# Nanobody design against a Bacillota ArsR family regulator

The target is an ArsR family transcriptional regulator from Bacillota.

Target sequence: MASDIWVMQAEIFKAVGHPTRVRIVESLRDGERCVCEIMAELELEQSNVSQHLAVLKKAGILGSRKDGMKMMYWVRQDAAFRMLDHAREILLQQAHERLELLNQ

Starting nanobody, numbered sequentially along the chain: QVQLQESGGGLVQAGGSLRLSCAASGSDVSRNPVTWYRQAPGKQREWVATMFSTGKLLYASSVEGRFTLSRDNAKNTVYLQMNSLKPEDTAVYYCNLLRGWREYWGQGTQVTVSS

Backbone model:
Amino acid sequence: MASDIWVMQAEIFKAVGHPTRVRIVESLRDGERCVCEIMAELELEQSNVSQHLAVLKKAGILGSRKDGMKMMYWVRQDAAFRMLDHAREILLQQAHERLELLNQ
Amino acid sequence: QVQLQESGGGLVQAGGSLRLSCAASGSDVSRNPVTWYRQAPGKQREWVATMFSTGKLLYASSVEGRFTLSRDNAKNTVYLQMNSLKPEDTAVYYCNLLRGWREYWGQGTQVTVSS
Repeated sequence: MASDIWVMQAEIFKAVGHPTRVRIVESLRDGERCVCEIMAELELEQSNVSQHLAVLKKAGILGSRKDGMKMMYWVRQDAAFRMLDHAREILLQQAHERLELLNQ
Repeated sequence: QVQLQESGGGLVQAGGSLRLSCAASGSDVSRNPVTWYRQAPGKQREWVATMFSTGKLLYASSVEGRFTLSRDNAKNTVYLQMNSLKPEDTAVYYCNLLRGWREYWGQGTQVTVSS
């Protein structure tokens, strides 16, 4: 039981630690979207997008609901966006440091 | 819909001060990096300073010690306090907000520093 907490936390990072899954989460910043909208934005096939949605849902990152013939997805907790935002800030700071070194 | 509006530019004598404002709507300045750029006529756009969502501040070496970033979360506004202004600081100053990997820009505010 207690040894599982590190695994559980790592599973959250593994769930978002894929380029396609980062793009899916980013596409949901403005609210829920159907699979078709996500497919169109990412320019990916349904089977590929559905696999990644399932990973994110199993990890508790996404919620889903059926709306007629469509499956709608949304990010359940704002913390998922903040994880991506912090990673972005790490990248931006690294890029900035590189630019400062090149301008010396 | 994210929108940015810069204000506070104007004409000032060398050694003077100005405070620029970047008021945002549609996204929180406390949760996204906000960056000031400037562009003088005939020059490339130049990075000036960035406020990260954590509050960390970075400045270009040309302005460090003279310019200070701050923010007011209640007004959803980032400020650039510019002191000890030089003619070289003359430019249009642009505010940029990065939400996810999408950039949002204001229309800019002119700063003119006369000698």

The structures and effects on binding described here all come from computational prediction, and none was measured.

## Round 1: R31F + F52L

R31F + F52L was predicted to be helpful, and the pair became the reference. In CDR1, Arg31 had formed a salt bridge with the target's Asp78 but sat near the like-charged Arg82. Phe31 instead lay against Arg82, and its backbone hydrogen-bonded to target Arg88. In CDR2, Leu52 kept the old phenylalanine's contacts with target Glu89 and Leu92 but missed Gln93. Elsewhere, the binder's Trp47 and Leu98 lost touch with His96 and Leu92, respectively.

Relieving the repulsion from Arg82 may have been worth more than the salt bridge, although neither change was tested alone.

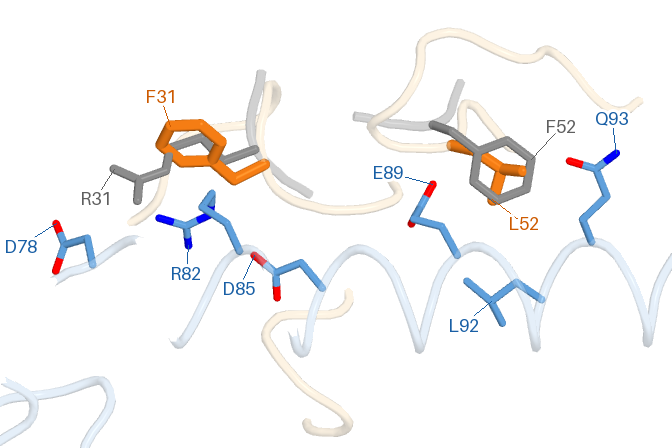
R31F + F52L near target Asp78, Arg82, Glu89 and Leu92, with old side chains in gray, new ones in orange and target residues in blue. Here and below, any dashes link polar atoms that lie close in one sampled model; only those that persist from model to model count as bonds in the text.

## Round 2: R99Q

Predicted binding was reduced by R99Q, so the reference stood. Arg99, in CDR3, had rested against the target's Arg29, hydrogen-bonded to its backbone and formed a salt bridge with Asp30. Glutamine kept only the packing. Being shorter and neutral, it probably could not provide the reach and charge that suit this target loop.

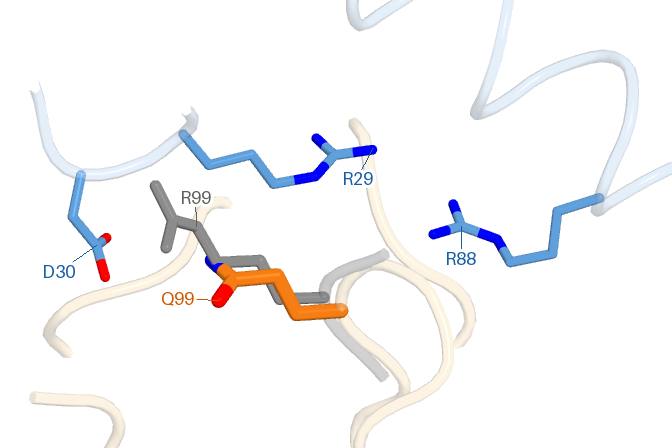
R99Q beside target Arg29, Asp30 and Arg88.

## Round 3: R99E + W101Y

R99E + W101Y was computed to be highly unfavorable and was dropped. The variant could not be placed reliably on the target, so only the old contacts offer clues. Glu99 would bring negative charge toward Arg99's former partner, target Asp30. Tyr101 would offer a smaller ring where CDR3's tryptophan had covered target Arg88, Leu91 and Leu92. Either change could have contributed.

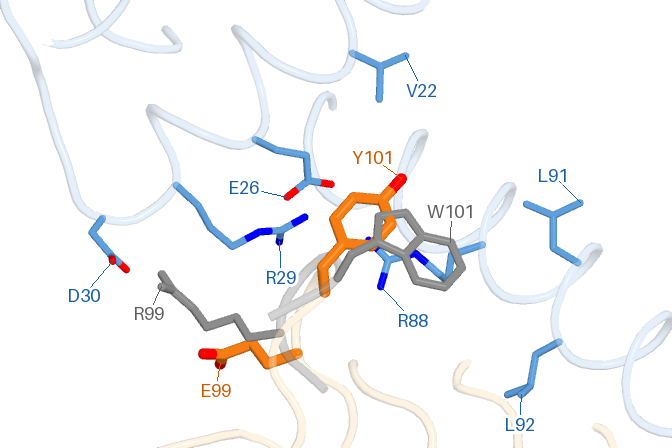
R99E + W101Y with target Arg29, Asp30, Arg88, Leu91 and Leu92.

## Round 4: L98R

L98R was predicted to be very harmful, and leucine stayed. Leu98, in CDR3, had nestled against the target's Arg88 and hydrogen-bonded to it through the main chain. The arginine variant had no dependable binding geometry. A long, positive side chain plausibly fits poorly beside another arginine, in both shape and charge.

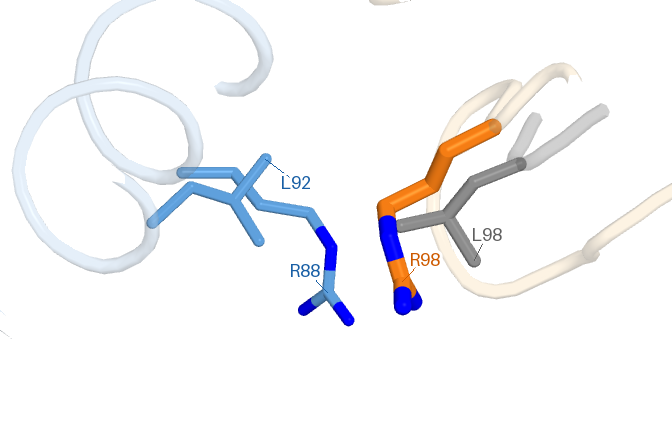
L98R next to target Arg88 and Leu92.

## Round 5: L52Q

With L52Q, predicted binding was reduced, and the change was discarded. Leu52 had sat against target Glu89 and Leu92, whereas glutamine only grazed Glu89. The nanobody also shifted. Its Tyr37 and Trp47 gained hydrogen bonds to target His96, and its Pro33 traded Arg88 for Glu89, but Phe31 lost its hold on Arg82 and Arg88. A nonpolar side chain against Leu92 seems to help keep the binder seated.

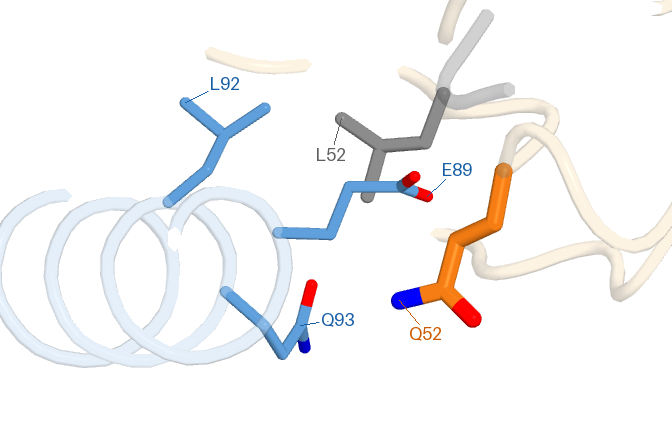
L52Q facing target Glu89, Leu92 and Gln93.

## Round 6: L58I + R99L

The combination L58I + R99L was predicted to be strongly deleterious and was not kept. No trustworthy complex emerged. Leu58, in CDR2, had touched target His96, and isoleucine would alter the shape of that contact. Leu99 could reproduce neither arginine's salt bridge to target Asp30 nor its hydrogen bond to the Arg29 backbone. That loss fits round 2, but the share due to L58I is unknown.

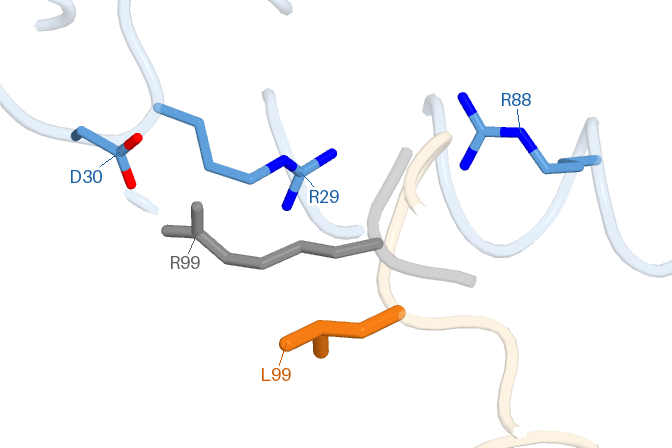
R99L near target Arg29, Asp30 and Arg88.

## Round 7: P33R

Predicted binding fell sharply with P33R, leaving the reference as it was. Pro33, in CDR1, had fitted against target Arg88 and Leu92, and the variant's position on the target was uncertain. Arginine would add bulk and positive charge beside Arg88 while removing proline's restraint on the backbone, any of which might explain the loss.

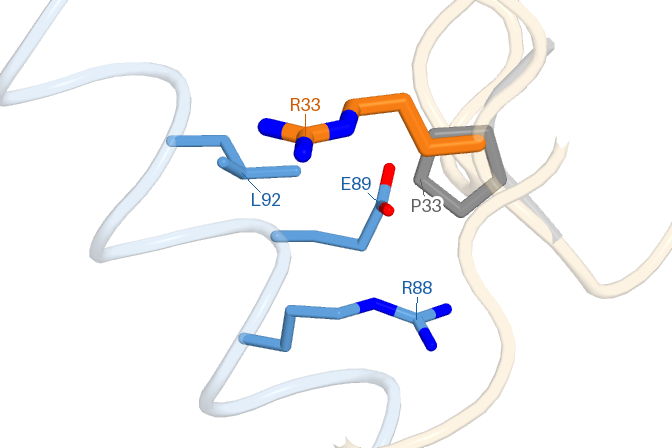
P33R laid onto the earlier design's pose, with target Arg88, Glu89 and Leu92.

## Round 8: L58Y

L58Y was computed to be favorable and joined R31F + F52L in the reference. Leucine had reached only the target's His96, while tyrosine contacted Glu100 as well. The binder's framework residue Trp47 also regained its contact with His96. A longer aromatic side chain with a polar tip likely suits this stretch of helix, where it can cover a histidine and approach a glutamate.

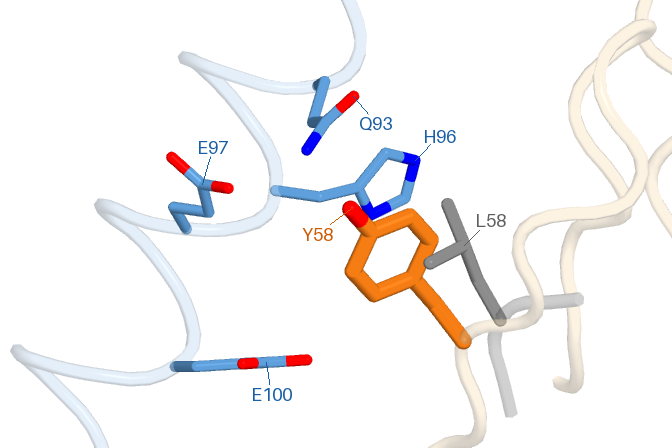
L58Y alongside target Gln93, His96, Glu97 and Glu100.

## Round 9: R99Q

R99Q, now on the Tyr58 background, was again predicted to be harmful and was set aside. Arginine's salt bridge to target Asp30 and hydrogen bond to the Arg29 backbone gave way to glancing contacts with Arg29, Asp30 and Arg88. The binder's Pro33 picked up target Glu89, which evidently did not compensate. Seeing the loss on both backgrounds strengthens the case for arginine here.

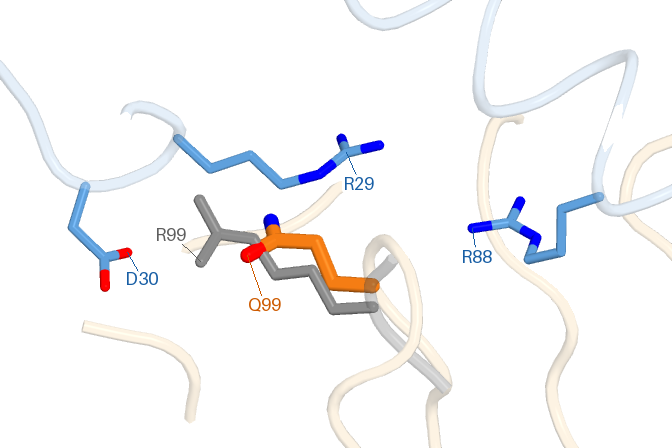
R99Q with target Arg29, Asp30 and Arg88.

## Round 10: L52Y + W101E

L52Y + W101E greatly reduced predicted binding, so both original residues stayed. The variant lacked a credible docked arrangement. In the reference, Leu52 touched target Glu89, Leu92 and Gln93, while Trp101 covered Arg88, Leu91 and Leu92. Glu101 would replace a broad ring with a charge beside those leucines. That seems the likelier problem, since position 52 had accommodated phenylalanine at the start, but the effects were not separated.

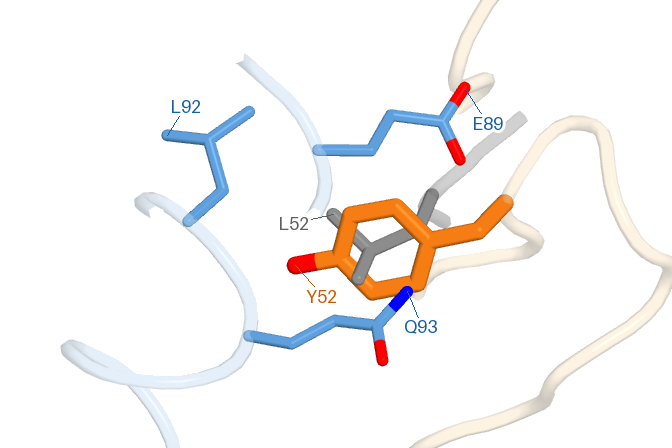
L52Y near target Glu89, Leu92 and Gln93.

## Round 11: L98F

L98F was computed to be very unfavorable and was not adopted. Phe98 still lay against the target's Arg88, but the main-chain hydrogen bond that Leu98 had made to it was gone. The larger ring may have nudged the CDR3 backbone out of position. Hydrophobic character alone appeared to be insufficient at this site.

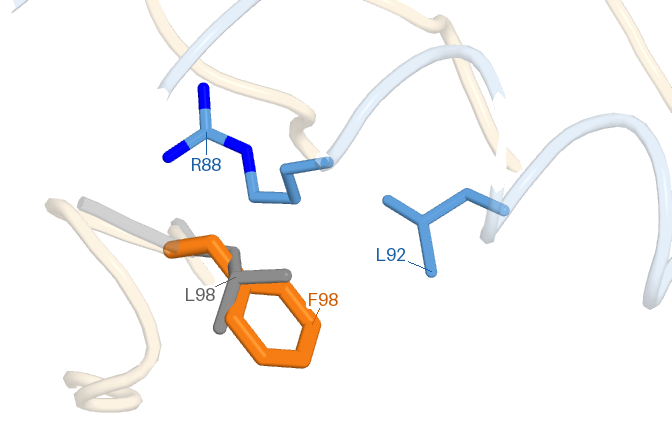
L98F beside target Arg88 and Leu92.

## Round 12: S53K

For S53K, predicted binding was much reduced, and serine remained. Ser53, in CDR2, had hydrogen-bonded to target Glu89 through both its side chain and its backbone. Lysine might look like a natural partner for glutamate, yet the variant settled into no reliable pose. No new contacts were available to explain this, though the nearby target Arg82 and Arg88 could make positive charge unwelcome.

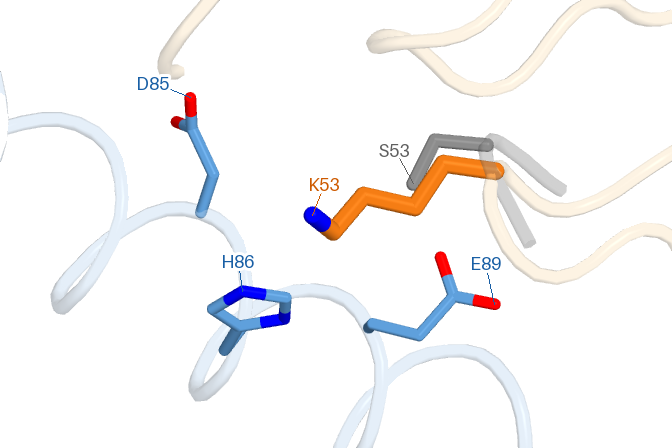
S53K with target Asp85, His86 and Glu89.

## Round 13: S53A + G100F

S53A + G100F was predicted to be severely deleterious, and the reference held. The binding mode became uncertain. Alanine removed the hydroxyl that had bonded to target Glu89. In CDR3, Gly100 had offered its backbone to target Arg88, and phenylalanine might crowd that approach or disfavor a turn that glycine allows. The pair could not show whether the serine hydroxyl mattered by itself.

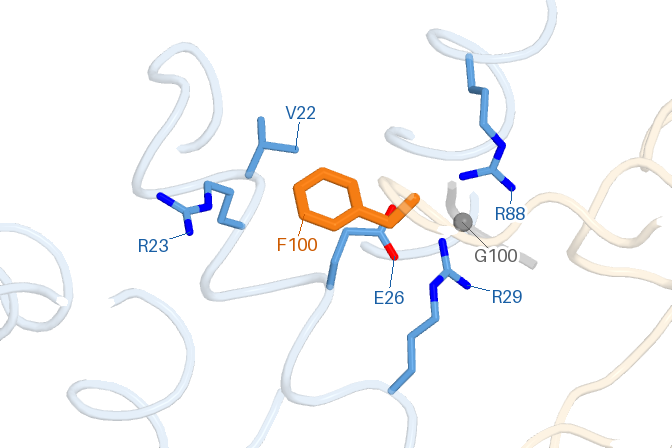
G100F among target Val22, Arg23, Glu26, Arg29 and Arg88.

## Round 14: Y58Q + L98D

Y58Q + L98D was computed to be strongly unfavorable, and neither change was retained. There was no convincing model of the complex. Gln58 gave up the ring that had met target His96 and Glu100, while Asp98 put a short, charged group where leucine had leaned on target Arg88. Any attraction to Arg88 was not enough to rescue the pair, and the loss cannot be assigned to either change.

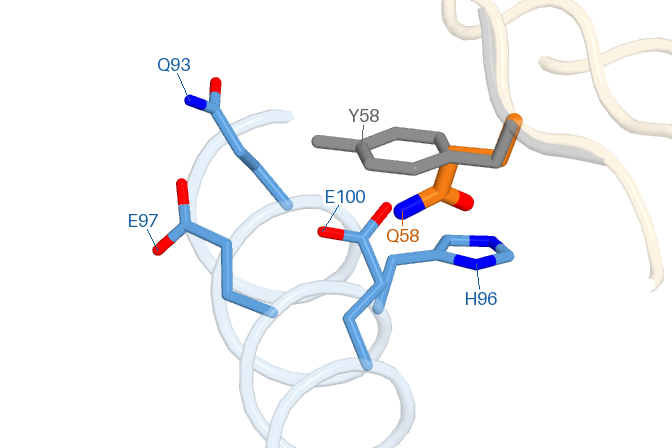
Y58Q laid onto the earlier design's pose, with target Gln93, His96, Glu97 and Glu100.

## Round 15: S53L

Predicted binding was improved by S53L, which was carried into the reference. Leucine gave up serine's side-chain hydrogen bond to target Glu89, kept the backbone one, and settled against Asp85, His86 and Glu89. Polar residues like these still present carbon surfaces that a nonpolar side chain can cover. The wider contact apparently outweighed the lost hydroxyl.

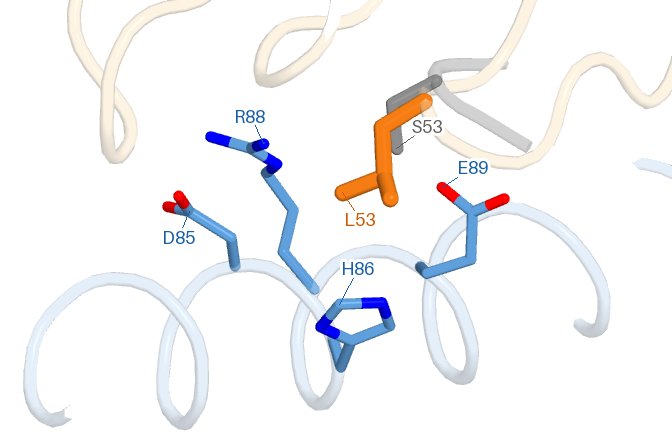
S53L against target Asp85, His86, Arg88 and Glu89.

## Round 16: L98I

L98I was predicted to be deleterious, so leucine was kept. Ile98 merely brushed the target's Arg88, losing both the close packing and the backbone hydrogen bond of Leu98. Isoleucine is the same size as leucine but branches closer to the main chain. Together with the arginine and phenylalanine results, this suggests that the site is selective for shape.

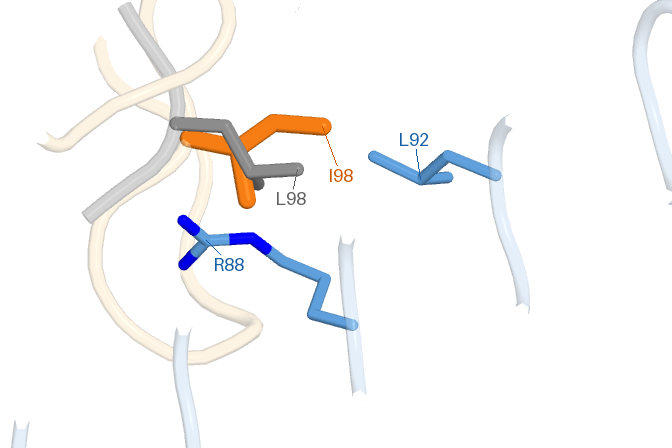
L98I near target Arg88 and Leu92.

## Round 17: F31W

F31W left predicted binding essentially unchanged, and Phe31 stayed in the reference. Tryptophan preserved the contact with target Arg82 and the backbone hydrogen bond to Arg88, and it also reached His86. The extra contact brought no clear gain, so the smaller ring may already supply what this position needs.

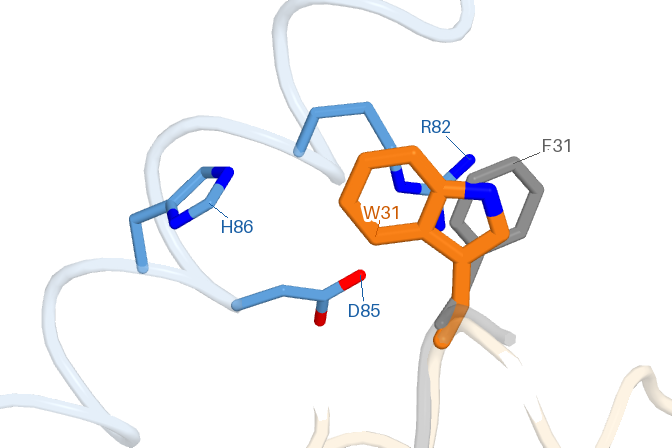
F31W beside target Arg82, Asp85 and His86.

## Round 18: L53R

L53R was predicted to be highly harmful and was not taken forward. Arginine kept leucine's backbone hydrogen bond and packing with target Glu89, and it hydrogen-bonded to His86. However, it lost the packing against Asp85 and His86 and brought its charge close to target Arg82. Repulsion there would fit the earlier lysine result too, despite the acidic residues nearby.

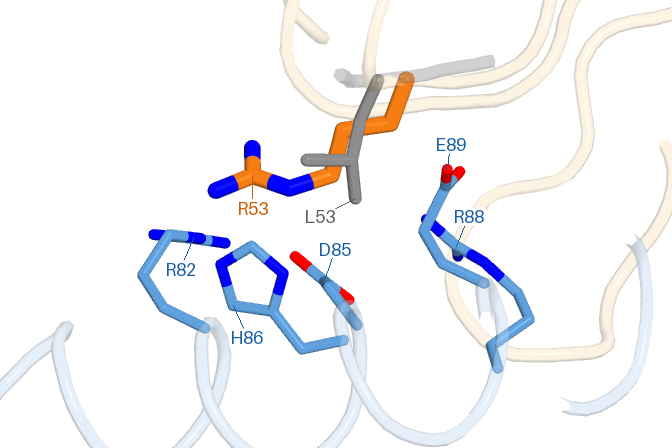
L53R with target Arg82, Asp85, His86, Arg88 and Glu89.

## Round 19: L53W + R99K

L53W + R99K reduced predicted binding by a large margin, and the reference remained. Trp53 kept all of leucine's contacts and added target Arg82. Lys99 retained the packing against target Arg29 and the salt bridge to Asp30, but lost the hydrogen bond to the Arg29 backbone. That missing bond or crowding by tryptophan could have contributed, though the contacts do not readily explain so large a drop.

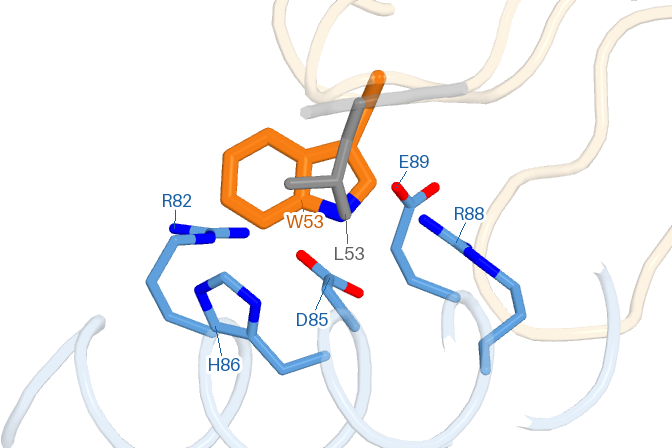
L53W near target Arg82, Asp85, His86, Arg88 and Glu89.

## The final design

The best design was the round 15 reference, carrying R31F + F52L + S53L + L58Y. Its predicted binding was greatly improved over the start, and its interface was modelled with confidence.

Final sequence: QVQLQESGGGLVQAGGSLRLSCAASGSDVSFNPVTWYRQAPGKQREWVATMLLTGKLYYASSVEGRFTLSRDNAKNTVYLQMNSLKPEDTAVYYCNLLRGWREYWGQGTQVTVSS

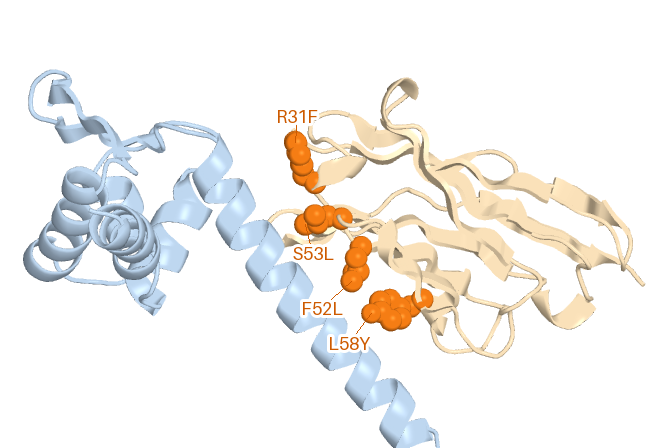
The whole final complex, with the target in pale blue, the binder in pale orange and side chains that differ from the start as orange spheres.

## What the predictions favor for this target

The predictions favored a binder that covers the target helix from Arg82 to His96 with mostly nonpolar side chains and anchors it with hydrogen bonds. Target Arg88 was central, bonding to the backbones of the binder's Phe31, Leu98 and Gly100 and touching Pro33, Leu98 and Trp101. Target Glu89 bonded to the Leu53 backbone and to Thr54.

On the binder, they favored an aromatic ring at 31 against Arg82, a nonpolar residue at 52 against Leu92, and leucine at 53 over Asp85, His86 and Glu89. Tyrosine was preferred to leucine at 58, where it shared His96 with Trp47, although its Glu100 contact was absent from the final model. Position 98 appeared to need leucine's particular shape. Arginine was the best residue tried at 99, pairing with Asp30 while bonding to the Arg29 backbone. Gly100 and Trp101 look worth keeping, but were only replaced alongside other changes.

The predictions argued against arginine at 33 or 98 and either basic residue at 53, all near the target's own arginines. They also disfavored glutamine at 52 or 99, and phenylalanine or isoleucine at 98.